Side-chain swaps in a minibinder against YtrA

The target was YtrA, an HTH-type transcriptional repressor from Thermotogota, possibly just one domain of it. The site was mostly helical, combining a largely charged patch near the N-terminus with a C-terminal stretch of hydrophobic and charged side chains.

Target sequence: MWLDIDMRSPVPIYDQIKRGVREEIIKGKLKEGDTLPSIREMASQIRVNPNTVARAYRELEMEGTIMARQGLGYIVVSDGEKVRDSMFDTLSEELKEPILRLKKSGISLDKLLEVIENIWKYQS

Starting 66-residue binder: MTREEINRLLAALRAAHAEALREFREKNDMGSPANRAHYREIDEIFDEMERILLKFKEEYFGDDDD

All structures and changes in binding here were computed, and none was measured. Every swap was in the binder, made on the best design so far, called the template.

1. Arg8Gln + Leu9Lys + Glu48Asp vs. the template: predicted binding was weaker. In helix 1, Arg8 had rested against target Ser124 and Leu9 against target Trp120, while Glu48 in helix 2 had formed a salt bridge with target Arg101. The variant could not be placed reliably, but losing hydrophobic cover and shortening the acid were both plausible costs.

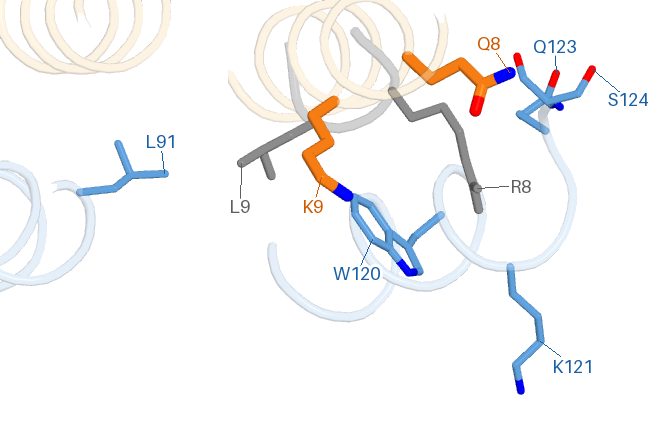
Arg8Gln and Leu9Lys overlaid on the earlier pose near target Trp120 and Ser124, with old side chains gray, new ones orange and target residues blue. Throughout, dashed lines are the polar contacts of just the one model drawn; the description keeps to bonds found in a majority of the models.

2. With Glu5Lys + Ile42Val + Leu53Phe, the binder was predicted to bind worse. Glu5 had only grazed target Trp120, whereas Ile42 and Leu53 in helix 2 had met target Ile107 and Leu91, respectively. Shrinking one hydrophobe and enlarging another may have spoiled the fit, though the new pose was too uncertain to tell.

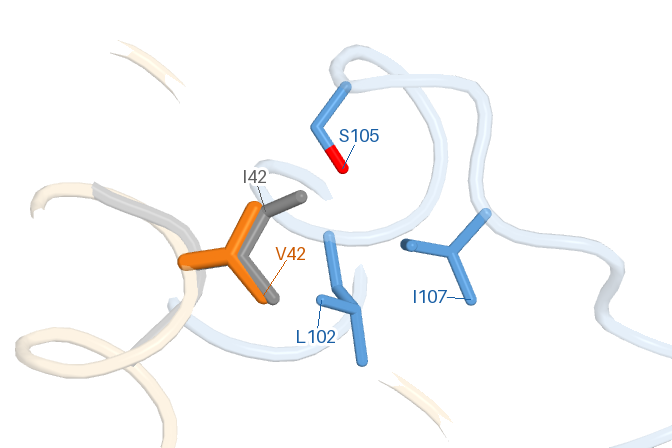
Ile42Val overlaid on the earlier pose, with target Leu102, Ser105 and Ile107.

3. The predicted effect of Glu23Asp + Glu58Leu was stronger binding. Position 23 in helix 1 stayed marginally in touch with target Lys111. In helix 2, Glu58 had leaned on target Val11, while leucine only brushed target Arg19. Binder Ala15 also gained contact with target Ile119. Removing a charge beside valine may have helped, but the contacts offered no clear explanation. Both swaps entered the template.

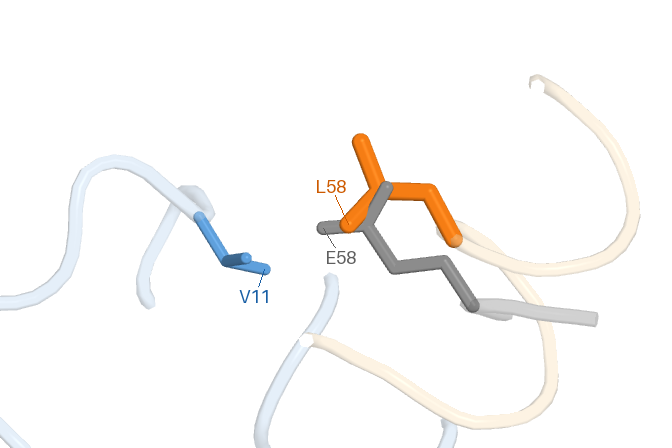
Glu58Leu beside target Val11.

4. The takeaway for Ala16Ile + Met49Thr was that predicted binding deteriorated. Ala16 in helix 1 had sat against target Ile116, and Met49 in helix 2 against target Leu95 and Pro98. No dependable pose emerged. Isoleucine may have crowded its spot, or the short, polar threonine may have left methionine's hydrophobic partners uncovered.

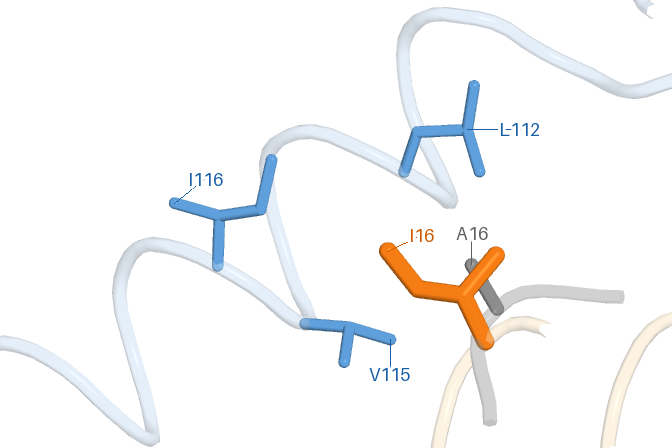
Ala16Ile with target Leu112, Val115 and Ile116.

5. Were the binder to take on Glu48Asp + Phe61Arg, the expected result was a large loss of binding. Glu48 had paired with target Arg101, and Phe61, in the loop after helix 2, had lain against target Met87. The variant's placement was unclear, but arginine would bring positive charge near target Arg19 and replace a ring well suited to methionine.

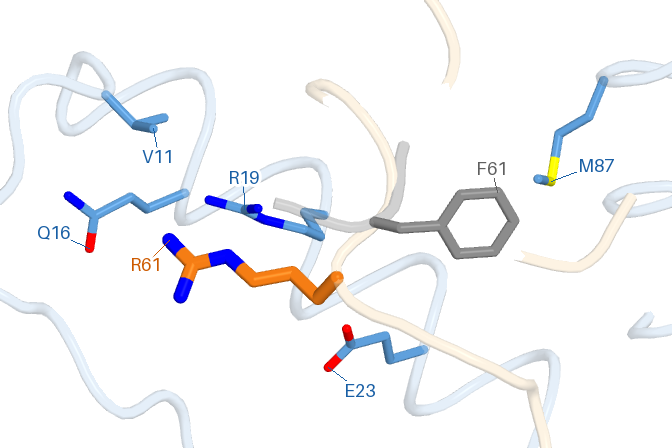
Phe61Arg overlaid on the earlier pose, with target Arg19, Glu23 and Met87.

6. Ala12Leu + Ala16Ile + Asp63Gln vs. the template: weaker in the prediction. The helix 1 alanines had faced target Ile119 and Ile116, and Asp63 in the tail had skimmed target Pro10 and Arg19. The model settled on no clear arrangement. This second setback involving Ala16Ile suggested limited room there, without isolating it.

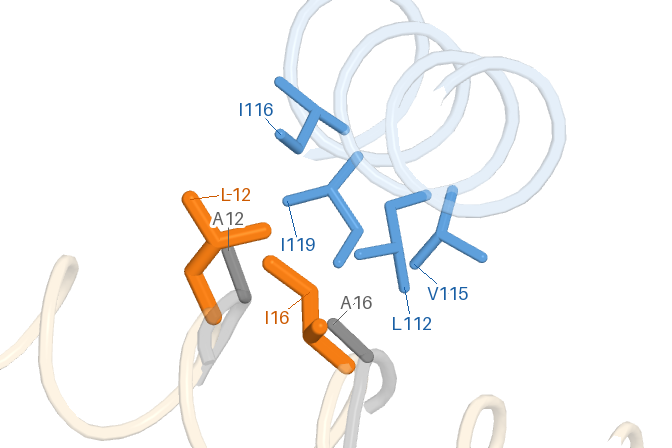
Ala12Leu and Ala16Ile with target Val115, Ile116 and Ile119.

7. With Arg8Phe + Glu59Ile, the binder was expected to bind better. Arg8 had contacted target Trp120, and phenylalanine extended that to target Ile116 and Ile119, a natural hydrophobic setting for a ring. In helix 2, Glu59 had hardly reached target Arg19, while isoleucine settled against target Asp15. Binder Phe46 lost contact with target Leu112, but both swaps were carried forward.

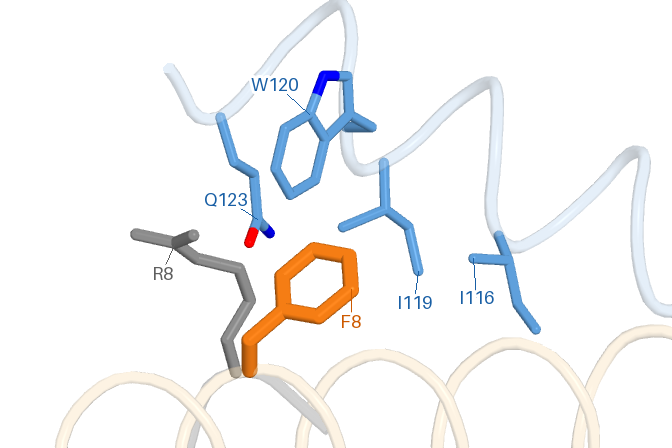
Arg8Phe with target Ile116, Ile119 and Trp120.

8. The modelled effect of Phe8Glu + Leu58Ser was much weaker binding. Phe8 had covered target Ile116, Ile119 and Trp120. Leu58 by now rested on target Val11, with a backbone hydrogen bond to target Arg19. No trustworthy pose was found. Both swaps put polar groups against hydrophobic surface, where they probably could not repay the cost of shedding water.

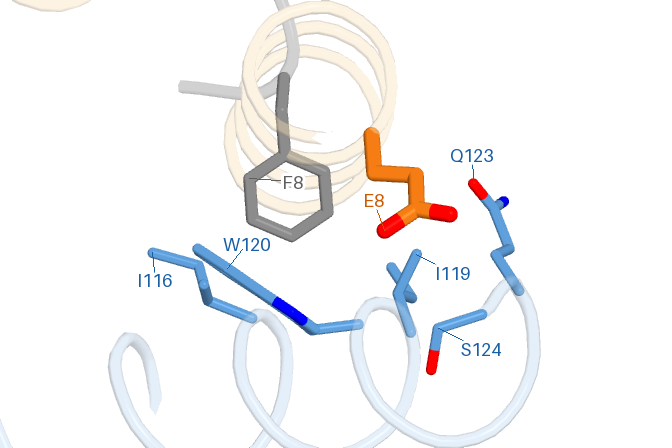
Phe8Glu with target Ile116, Ile119 and Trp120.

9. For Leu13Asn + Asp63Pro, the takeaway was that predicted binding improved. Position 13 in helix 1 had no lasting target contact before or after, and position 63 went from none to a faint touch on target Arg19. Proline may have stiffened the tail, but the contacts did not explain the gain. The template kept both.

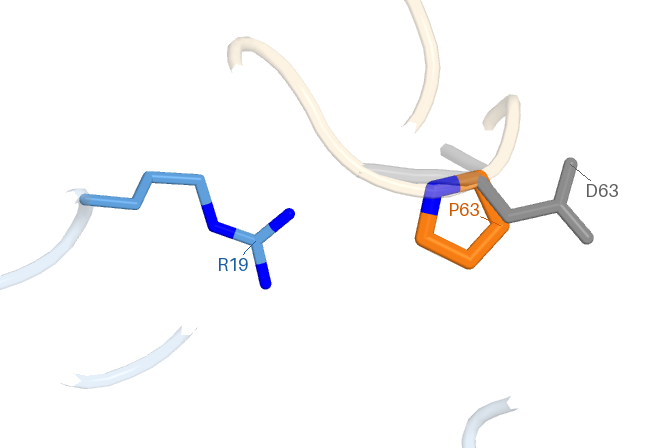
Asp63Pro near target Arg19.

10. Taking on Glu19Tyr + Phe56Ile gave a large predicted loss of binding. Glu19 in helix 1 had lain against target Val115 and Lys111, forming a salt bridge with the lysine. Phe56 in helix 2 had spanned target Met87, Thr90 and Leu91. The new geometry was unresolved, but tyrosine lacks the charge and isoleucine the broad face behind those contacts.

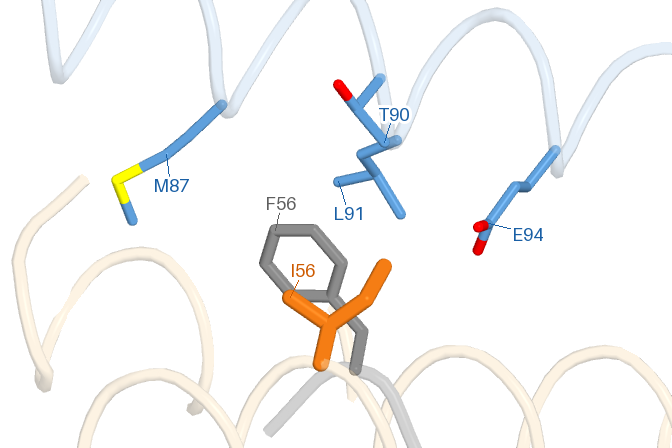
Phe56Ile with target Met87, Thr90 and Leu91.

11. Glu5Asp + Ile59Glu vs. the template: computed binding was weaker. Position 5 made no steady contact with either acid. Glu59 still lay against target Asp15, as isoleucine had, but now brought two negative charges together. That repulsion was the likeliest cause.

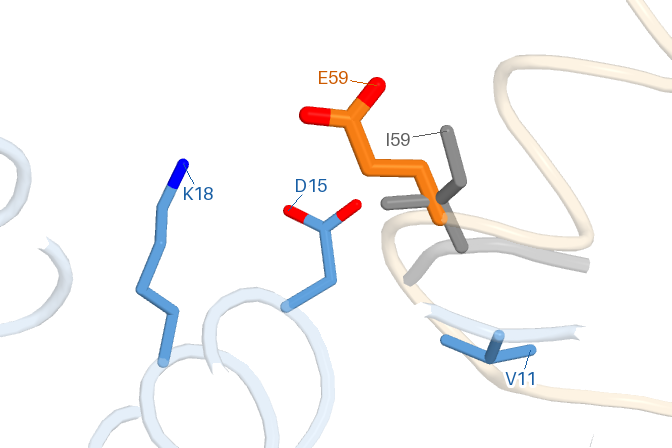
Ile59Glu with target Val11, Asp15 and Lys18.

12. With Ala16Val + Ile45Met, the binder was predicted to bind far worse. Ala16 had lightly touched target Leu112 and Val115, and Ile45 in helix 2 had nestled among target Pro98, Arg101 and Leu102. The variant's position was uncertain. Another branched residue at 16 may have crowded the interface, or flexible methionine may have fitted less snugly than isoleucine.

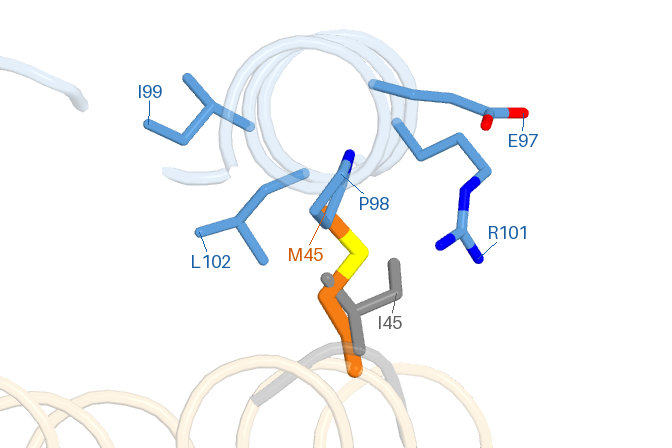
Ile45Met overlaid on the earlier pose, with target Pro98, Arg101 and Leu102.

13. The expected effect of Glu5Asp + Ala11Val + Gly62Asp was stronger binding. In helix 1, valine made proper contact with target Ile119, which alanine had scarcely reached, and that hydrophobic gain seemed the best explanation. Position 5 remained uninvolved, and loop position 62 still just grazed target Arg19. Binder Thr2 and Ala12 gained contacts with target Arg84 and Ile116, respectively. All three swaps were kept, although binder Met1 left target Leu91, binder Glu19 lost its salt bridge, and binder Asp65 approached the like-charged target Glu23.

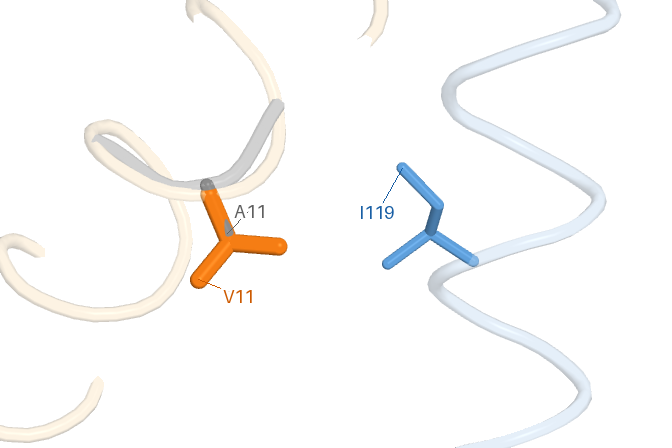
Ala11Val beside target Ile119.

14. The takeaway for Leu53Phe + Phe61Tyr was that predicted binding deteriorated sharply. Phe53 kept leucine's contact with target Leu91 and added target Leu95. Tyr61, however, only skimmed target Glu23, giving up phenylalanine's contact with target Met87 and its backbone hydrogen bond to target Arg19. Binder Phe56 also left target Met87, and binder Thr2 left target Arg84. These losses apparently outweighed a new salt bridge from binder Lys55 to target Glu94.

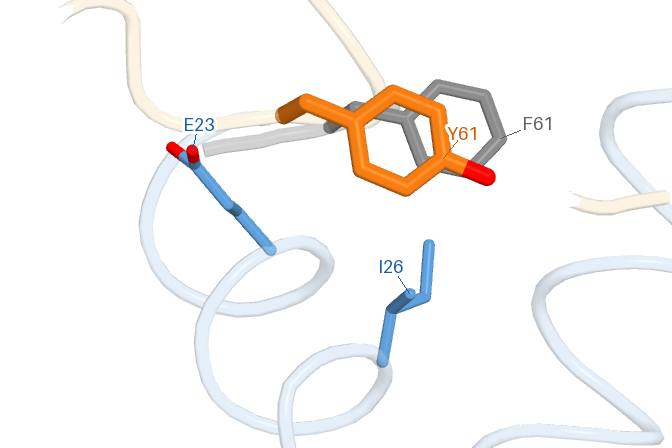
Phe61Tyr near target Glu23 and Ile26, with the old binder overlaid on the new pose.

15. Were the binder to adopt Met1Phe + Phe56Asp + Pro63Glu, a large loss of binding was expected. Met1 had contacted target Met87 and Phe88 and shared a backbone hydrogen bond with target Arg84, while Pro63 had been peripheral. No convincing pose resulted. The main suspect was Asp56, a charge where a ring had covered target Met87, Thr90 and Leu91.

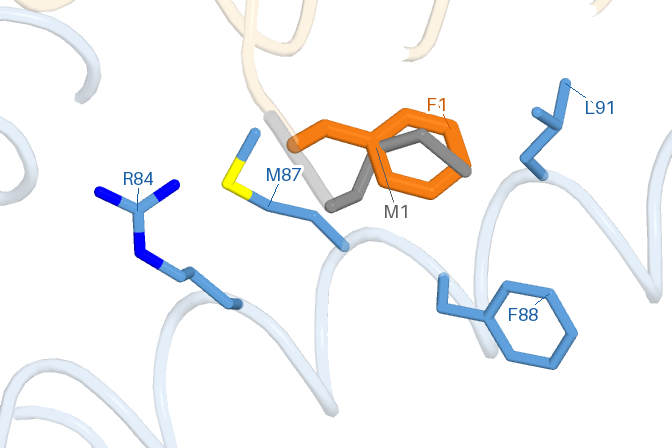
Met1Phe overlaid on the earlier pose, with target Arg84, Met87 and Phe88.

16. Phe61Leu + Asp65Ile vs. the template: much weaker in the prediction. Leu61 still reached target Met87 but lost the backbone hydrogen bond to target Arg19. Ile65 removed the tail's like-charge pairing with target Glu23 and made no stable contact. Binder Met1 and Thr2 lost their links to target Arg84, and binder Ala12 left target Ile116, suggesting a wider shift.

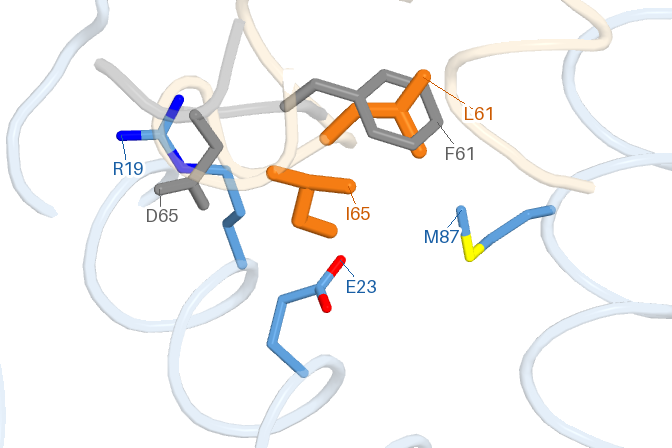
Phe61Leu and Asp65Ile with target Arg19, Glu23 and Met87.

17. With Phe56Met + Phe61Met, the binder was expected to bind far worse. Both rings had lain against target Met87, and the variant could not be positioned with any certainty. Methionine kept the hydrophobic character, so the rings' shape and rigidity probably mattered.

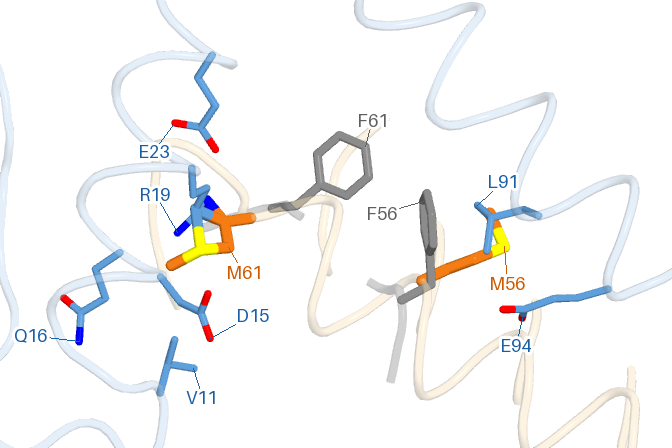
Phe56Met and Phe61Met with target Arg19, Glu23, Leu91 and Glu94.

The best design came from trial 13 and combined the swaps of trials 3, 7, 9 and 13. It was predicted to bind far better than the start, with a confidently modelled interface.

Final sequence: MTREDINFLLVANRAAHAEALRDFREKNDMGSPANRAHYREIDEIFDEMERILLKFKLIYFDPDDD

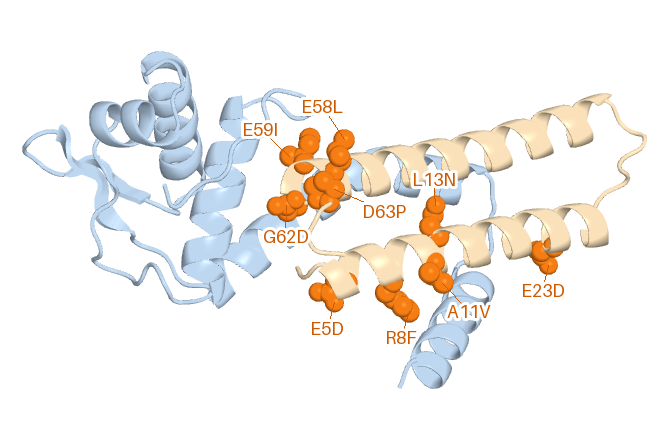
The final complex, with the target pale blue, the binder pale orange and side chains that differ from the start as orange spheres.

Swaps always came in groups, so preferences at single positions remained inferences. On binder helix 1, the predictions favored hydrophobic cover for target Ile116, Ile119 and Trp120: an aromatic ring at 8 and valine at 11, with small alanines left at 12 and 16. On helix 2, they favored keeping Ile42, Ile45, Met49 and Leu53 along the target's hydrophobic stripe from Leu91 to Ile107, and Glu48 long enough to reach target Arg101. Further along, they favored binder Phe56 and Phe61 around target Met87, leucine at 58 beside target Val11, and an uncharged side chain at 59 beside target Asp15.

The things to avoid, by these predictions, were polar or charged groups on the hydrophobic patches, an acid facing target Asp15, branched residues at binder position 16, and replacing binder Phe56 or Phe61, even with another hydrophobic or aromatic residue.